# Nanobody mutations against a PAAR domain from an Osedax symbiont

The target, a PAAR domain-containing protein from Osedax symbiont Rs1: MSYIIRQGDPTTTGGSVTQGHGLFETFGKPTTLEGMIATCPACKKGSGPIKPVSKRSCDVEGKVVIIQGDIVQCGCSPGANTVIATQFEATATA

The starting binder, a 123-residue nanobody: QVQLVESGGGLVQAGGSLRLSCAASESISRALLLGWFRQAPGPEREFVATIVVIDGRTYYRNSVKGRFTISRDNAKNTVYLQMNNMKPEDTAVYYCAALYPDRRNPGDAVWYWGQGTQVTVSS

The predicted pose of the binder on its target:
């Protein structure tokens, strides 16, 4: 499941991706890159950077694109908060 | 409009078990995410368990891992939370939640929430 994540996409703990690259869109929404922020309403920290957890070949300006299942480094247990794609055409595979 | 109705809450002794059910008015196989959240005394509703529909992966809050199991029955449009070895800190209002694609803007998604069901664990 290598679907590209965009600004506004949800997370498994009820958060959302707050950032995407303004010049690189996927179906009309800014494409999210490694290190960009998602929120988490389930912990005190409340947000964190998104970390890629697998190899992928697609990058923008030296940062890899974020795909479904990548981890939000918020205050929850590692791996509990992951990003969820809302489009199912564009992918980023290794 | 998706409607979610929780049932199965109540009072249970510490170490006991409960099973929550959540009936959905639309097919749960069309959702992006199905889950259970809870609100104990305090300001924040906290994540308990979720299923990512497309791949079936499940995620759990660390404090419930190994004790709670989220599951679903697509034919009955129902999401379950099996809660075993319950502890007083599990006392909360439990909410079913589902994330569906927006019918008008399929690249967007909309959260739907149930009314909540009280779960109380006595020591």
């Amino acid at each position: 499941m290598s679907y590209i994540i965009r600004q506004g996409d949800p997370t498994t703990t009820g958060g959302s991706v707050t950032q995407g690259h303004g010049l690189f869109e996927t179906f009309g929404k800014p494409t999210t890159l490694e290190g960009m922020i998602a929120t988490c309403p389930a912990c005190k920290k409340g947000s964190g950077p998104i970390k890629p957890v697998s190899k992928r070949s697609c990058d923008v300006e030296g940062k890899v694109v974020i795909i479904q299942g990548d981890i939000v480094q918020c205050g929850c247990s590692p791996g509990a908060n992951t990003v969820i794609a809302t489009q199912f055409e564009a992918t980023a595979t290794a | 409009q998706v409607q979610l109705v929780e049932s199965g809450g109540g009072l249970v002794q510490a170490g006991g078990s409960l099973r929550l059910s959540c009936a959905a008015s639309e097919s749960i196989s069309r959702a992006l995410l199905l889950g259970w959240f809870r609100q104990a005394p305090g300001p924040e509703r906290e994540f308990v368990a979720t299923i990512v529909v497309i791949d079936g992966r499940t995620y759990y809050r660390n404090s419930v891992k190994g004790r709670f199991t989220i599951s679903r029955d697509n034919a009955k449009n129902t999401v379950y939370l099996q809660m075993n070895n319950m502890k007083p800190e599990d006392t909360a209002v439990y909410y079913c939640a589902a994330l569906y694609p927006d019918r008008r803007n399929p690249g967007d998604a909309v959260w739907y929430w149930g009314q909540g069901t009280q779960v109380t664990v006595s020591s």

The site combines strands and loops. At the start, the nanobody's CDR1, CDR2 and framework cover a largely uncharged surface that includes target Thr12, Thr13, Ile84 and Phe88, while CDR3 reaches target Pro10 and the basic pair Arg6 and Lys29.

All the complexes here are computed models, and the binding outcomes are predictions drawn from them, not measurements. Residues are numbered sequentially along each chain, without an antibody numbering scheme. Each step mutates the reference, meaning the best design so far.

## Step 1: D55W

The bottom line on D55W, in CDR2, is poorer predicted binding. Binder Asp55 only grazes target Met1 and Gln68, and with tryptophan there the nanobody finds no convincing pose. A bulky indole may suit this polar edge badly, though such light contacts explain little.

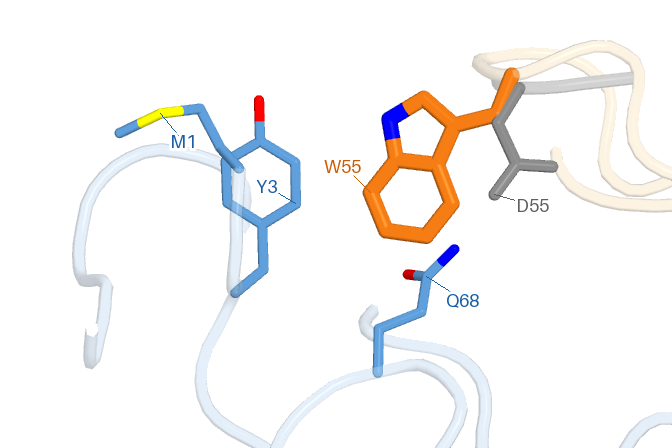
D55W near target Met1, Tyr3 and Gln68, with the old side chain gray, the new one orange and the target's residues blue. Dashes in these pictures mark polar contacts in a single prediction; some don't hold up in repeat predictions, and the text doesn't count them.

## Step 2: D108G

Were the binder to take on D108G in CDR3, the predicted result would be weaker binding. Asp108 forms a salt bridge with target Lys29. Glycine removes the charge and may loosen the loop, and the complex can no longer be modelled reliably.

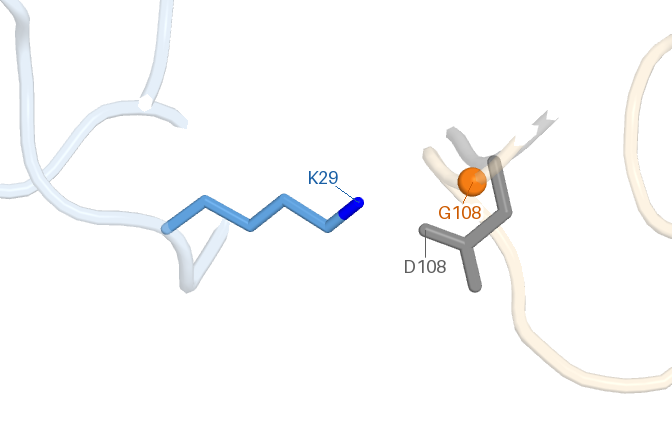
D108G beside target Lys29.

## Step 3: T50H and G107Y

For T50H in CDR2 with G107Y in CDR3, the computed call is worse. Binder Thr50 hydrogen-bonds to the backbone of target Thr12, and the Gly107 backbone bonds to target Arg6, Lys29 and Thr86. Both small residues become rings, and no dependable pose emerges. Either mutation could be responsible.

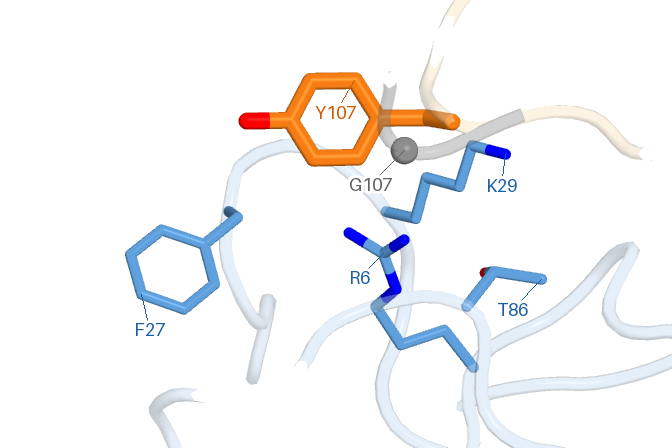
G107Y among target Arg6, Phe27, Lys29 and Thr86.

## Step 4: G107A

One would expect the G107A variant to bind more weakly than the reference. Adding just a methyl group to this CDR3 residue leaves the binding mode uncertain. Alanine may disturb glycine's backbone hydrogen bonds while offering target Arg6 and Lys29 nothing in return.

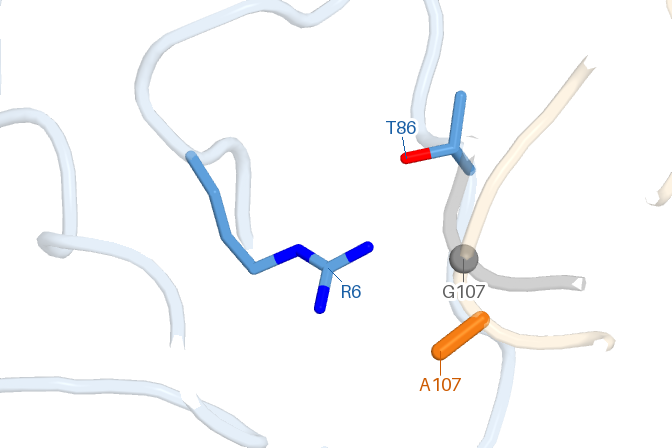
G107A near target Arg6 and Thr86.

## Step 5: L32I and L33S

Following L32I and L33S in CDR1, the modelled complex shows impaired binding. Binder Leu32 rests against target Phe88, and Leu33 against Thr12 and Ile84. The pair reshapes one hydrophobic side chain and makes the other small and polar, and the nanobody has no clear placement. Lost nonpolar packing is a plausible cause.

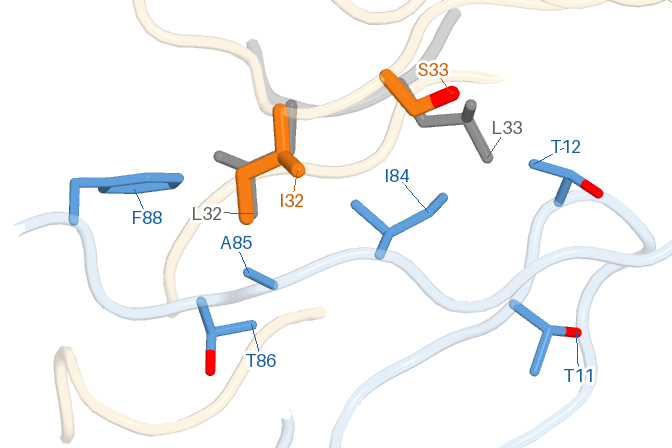
L32I and L33S with target Thr11, Thr12, Ile84, Ala85, Thr86 and Phe88.

## Step 6: D108N

D108N, in CDR3, is expected to weaken the complex. Asparagine keeps roughly the shape of aspartate but cannot form its salt bridge with target Lys29, and again the pose is unresolved. This suggests that the charge itself matters.

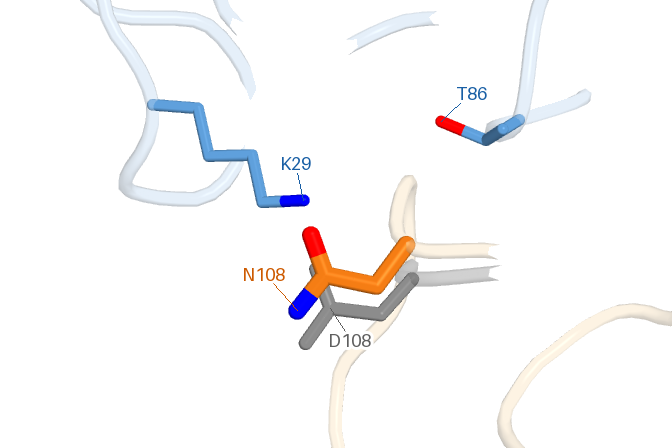
D108N near target Lys29 and Thr86, with the variant laid onto the earlier design's pose.

## Step 7: L33F and D108S

The bottom line on L33F in CDR1 with D108S in CDR3 is poorer predicted binding. A larger, flat ring replaces the leucine lying on target Thr12 and Ile84, while serine removes the charge facing Lys29. No trustworthy pose results. Losing the acid could suffice, so we learn little about phenylalanine.

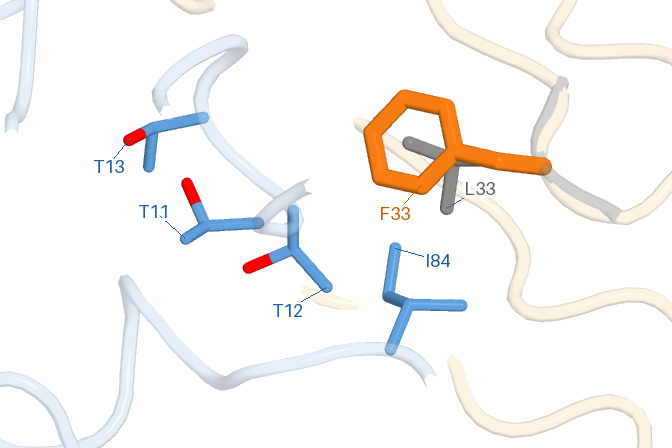
L33F near target Thr11, Thr12, Thr13 and Ile84, with the variant laid onto the earlier design's pose.

## Step 8: L32I

Were the binder to take on L32I alone, the model predicts a loss in binding strength. Leucine at this CDR1 position packs against target Phe88, whereas the isoleucine variant has no well-defined pose. The two are equally large and similarly hydrophobic, so the position of the branch probably matters. The starting design still stands as the reference.

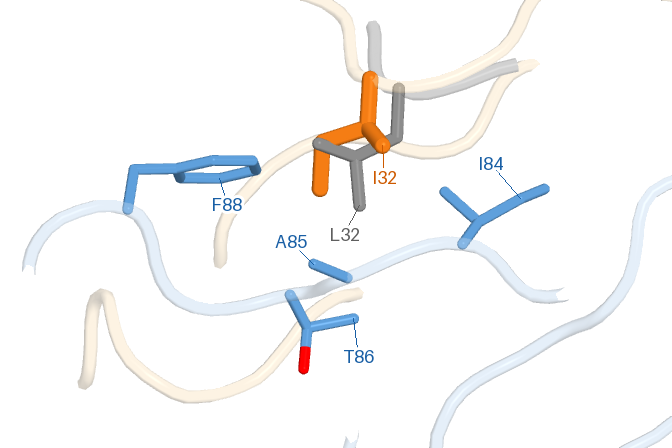
L32I beside target Ile84, Ala85, Thr86 and Phe88.

## Step 9: L99I

For L99I, in CDR3, the computed call is far better. Both leucine and isoleucine lie against target Pro10, but now binder Ala109 packs there too. The β-branched side chain may seat the loop more snugly around the proline ring, although the contact change is modest for so large a gain. L99I enters the reference.

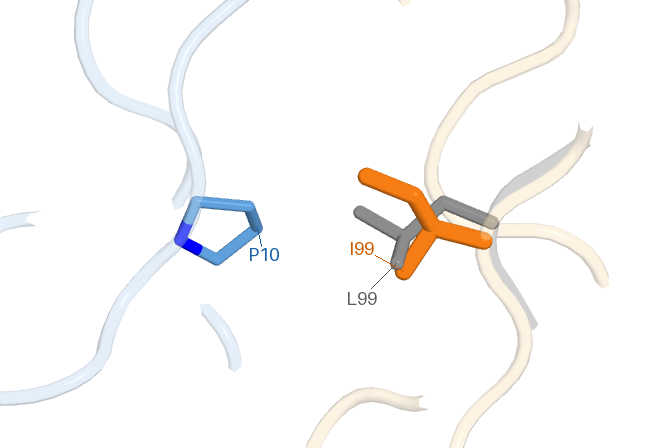
L99I against target Pro10.

## Step 10: T50N and G107K

One would expect the variant with T50N in CDR2 and G107K in CDR3 to bind more weakly than the new reference. Asn50 preserves the hydrogen bond to the target Thr12 backbone. Lys107 lies against target Phe27 but gives up glycine's backbone bonds to Arg6, Lys29 and Thr86, and binder Val52 loses its packing on target Ile84. I suspect the positive charge beside two basic residues, but the mutations are not separated.

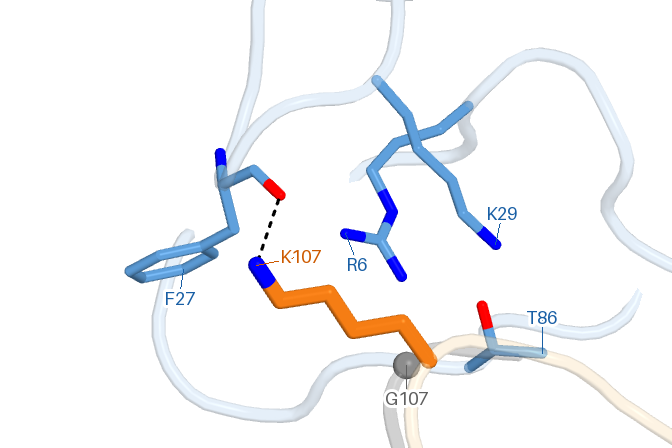
G107K among target Arg6, Phe27, Lys29 and Thr86.

## Step 11: D108N

Following D108N, now on the L99I background, the modelled complex shows greatly impaired binding. The salt bridge to target Lys29 disappears, and Asn108 makes no persistent contact with the target. The improved CDR3 apparently still depends on this charge.

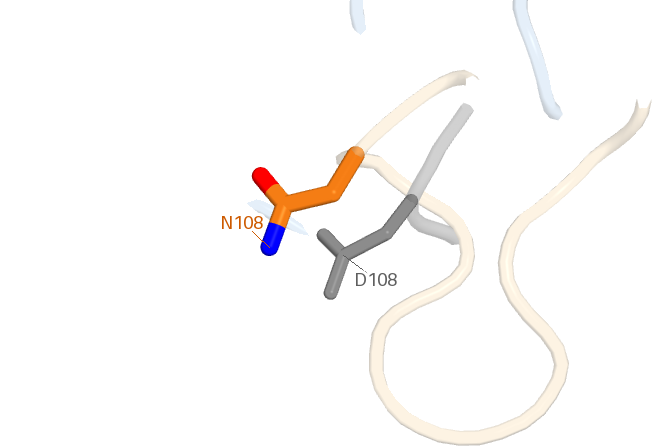
D108N, with the old binder laid onto the new pose and no target residue close enough to be drawn.

## Step 12: D108G

D108G on the same background is expected to weaken the complex severely. With no carboxylate at this CDR3 position for target Lys29, the nanobody again lacks a credible pose. Neutral amide and bare backbone both fare badly, pointing to the salt bridge as an anchor.

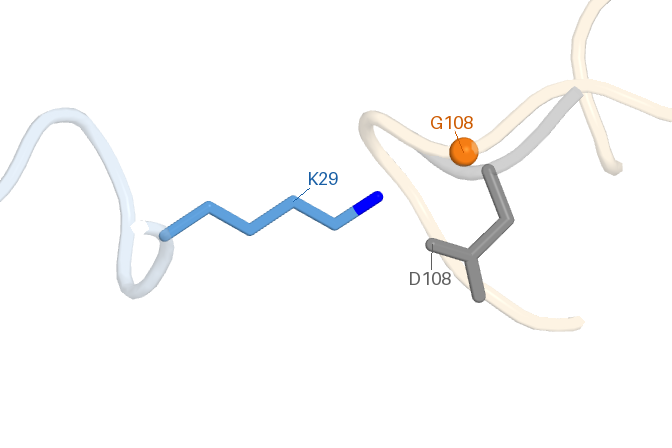
D108G near target Lys29.

## Step 13: A109Y

The bottom line on A109Y, in CDR3, is improved predicted binding. Alanine reaches only target Pro10. Tyrosine keeps that contact, extends over Asp9 and Thr86, and hydrogen-bonds to the Gly8 backbone. A ring tipped with a hydroxyl seems well suited to a strand offering both a proline to pack against and an exposed backbone. A109Y joins L99I in the reference.

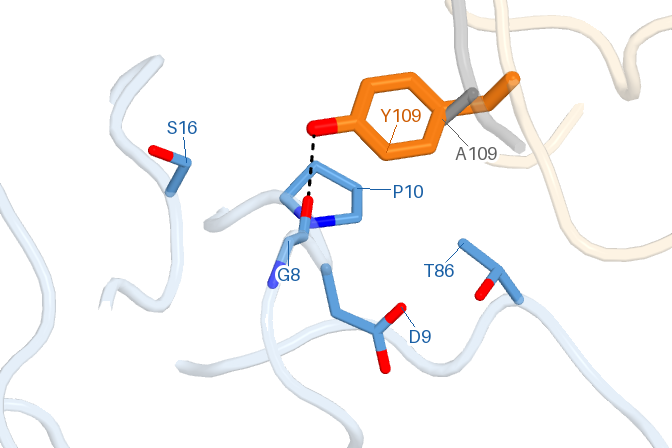
A109Y with target Gly8, Asp9, Pro10, Ser16 and Thr86.

## Step 14: L32I

Were this reference to take on L32I in CDR1, the predicted result would be weaker binding. Ile32 keeps the contact with target Phe88 and adds Thr86, but its binder neighbour Leu33 comes off target Thr12. Branching closer to the backbone may shift CDR1, so that a local gain costs packing next door.

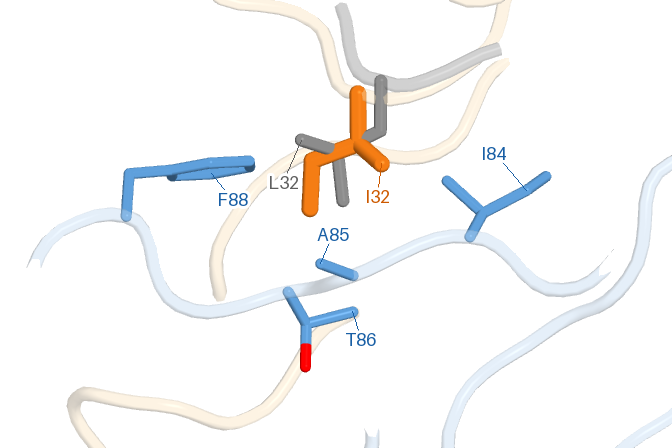
L32I near target Ile84, Ala85, Thr86 and Phe88.

## Step 15: I54T and G107D

For I54T in CDR2 with G107D in CDR3, the computed call is better. Thr54 loses isoleucine's packing on target Tyr3, stays against Phe88 and hydrogen-bonds to Gln68, as binder Asp55 now does too.

Asp107 forms salt bridges with target Arg6 and Lys29. It also packs against Lys29 and retains the backbone bond to it, though those to Arg6 and Thr86 go. Glycine is therefore not indispensable, and an acid plausibly pays its way here where alanine does not. Both mutations make chemical sense, and neither can take sole credit. Both are carried forward.

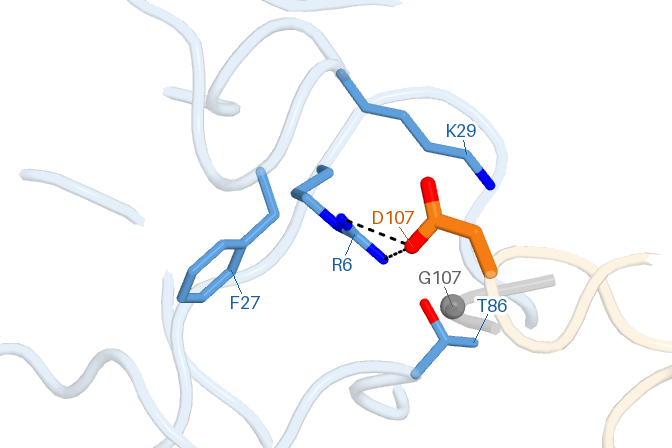
G107D among target Arg6, Phe27, Lys29 and Thr86.

## Step 16: P106G and Y109F

One would expect the variant with P106G and Y109F, both in CDR3, to bind more weakly than the reference. Pro106 has no lasting target contact, and glycine merely brushes target Thr86. Phe109 lies against target Gly8, Pro10 and Thr86, but loses the Gly8 hydrogen bond and the Asp9 contact. Binder Asp107 also loses its salt bridge and packing with target Lys29. The missing hydroxyl, a floppier loop, or both could account for this.

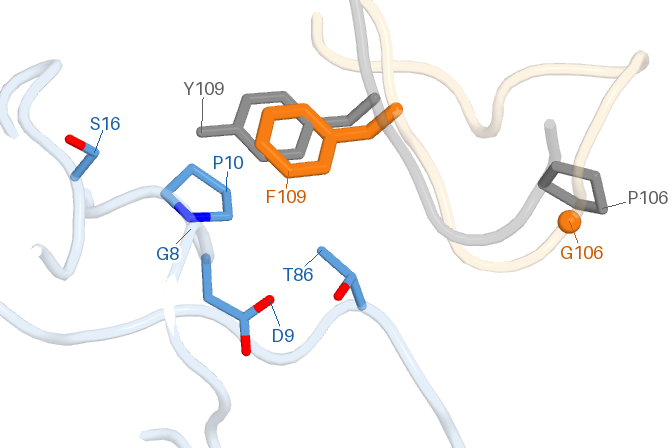
Y109F and P106G with target Gly8, Asp9, Pro10, Ser16 and Thr86.

## Step 17: R30S and L32I

Following R30S and L32I in CDR1, the modelled complex shows impaired binding. Neither arginine nor serine at position 30 engages the target consistently. Ile32 trades leucine's packing on target Phe88 for glancing contacts with Ile84, Ala85, Thr86 and Phe88. Binder Tyr109 gains packing on target Gly8, but Leu33 again leaves Thr12. The echo of step 14 implicates L32I, without clearing R30S.

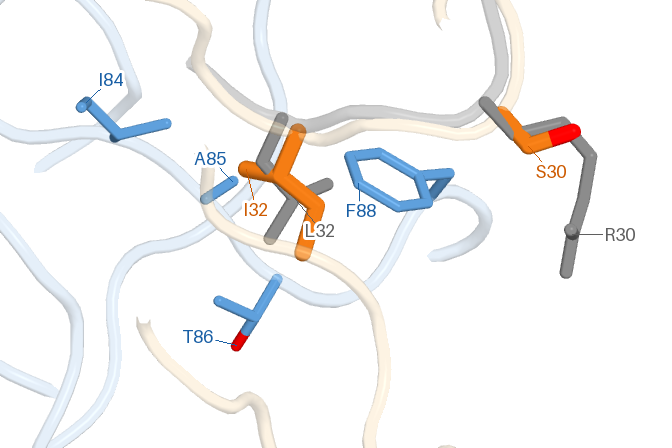
L32I and R30S with target Ile84, Ala85, Thr86 and Phe88.

## The resulting design and what the target wants

The best design comes from step 15 and carries I54T, L99I, G107D and A109Y: QVQLVESGGGLVQAGGSLRLSCAASESISRALLLGWFRQAPGPEREFVATIVVTDGRTYYRNSVKGRFTISRDNAKNTVYLQMNNMKPEDTAVYYCAAIYPDRRNPDDYVWYWGQGTQVTVSS

It is predicted to bind far better than the starting nanobody, with moderate confidence in the modelled interface.

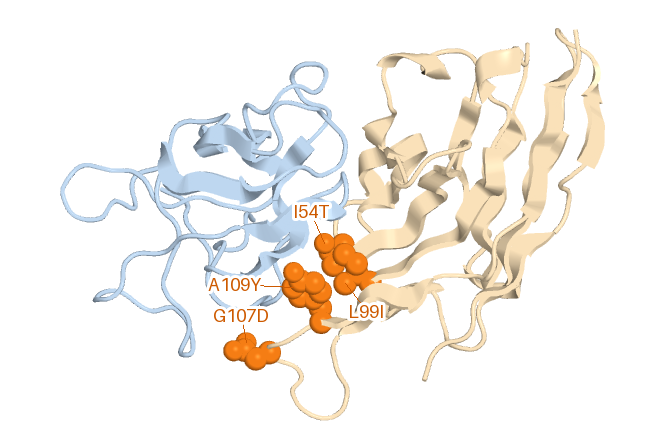
The whole final complex, with the target pale blue, the binder pale orange and the side chains that differ from the start as orange spheres.

The predictions favor a CDR3 that meets target Arg6 and Lys29 with negative charge. Aspartate at binder position 108 is the best-supported requirement, and aspartate at 107 fits too, although it is tested only alongside I54T. Around target Pro10, they favor isoleucine at 99 and tyrosine at 109, which also bonds to the Gly8 backbone.

In CDR1, the models prefer leucine at 32 against target Phe88, with Leu33 kept on Thr12 and Ile84. In CDR2, small polar residues at 54 and 55 suit target Gln68. Binder Phe37, Phe47, Val52, Tyr59, Asn62 and Trp111 complete the interface, but no step tests them.

The changes to avoid, on these predictions, are neutralizing Asp108, or placing isoleucine at 32, tryptophan at 55 or alanine at 107. Lysine or tyrosine at 107, and the loss of Pro106 or the Tyr109 hydroxyl, also look unpromising, though that evidence comes only from paired mutations.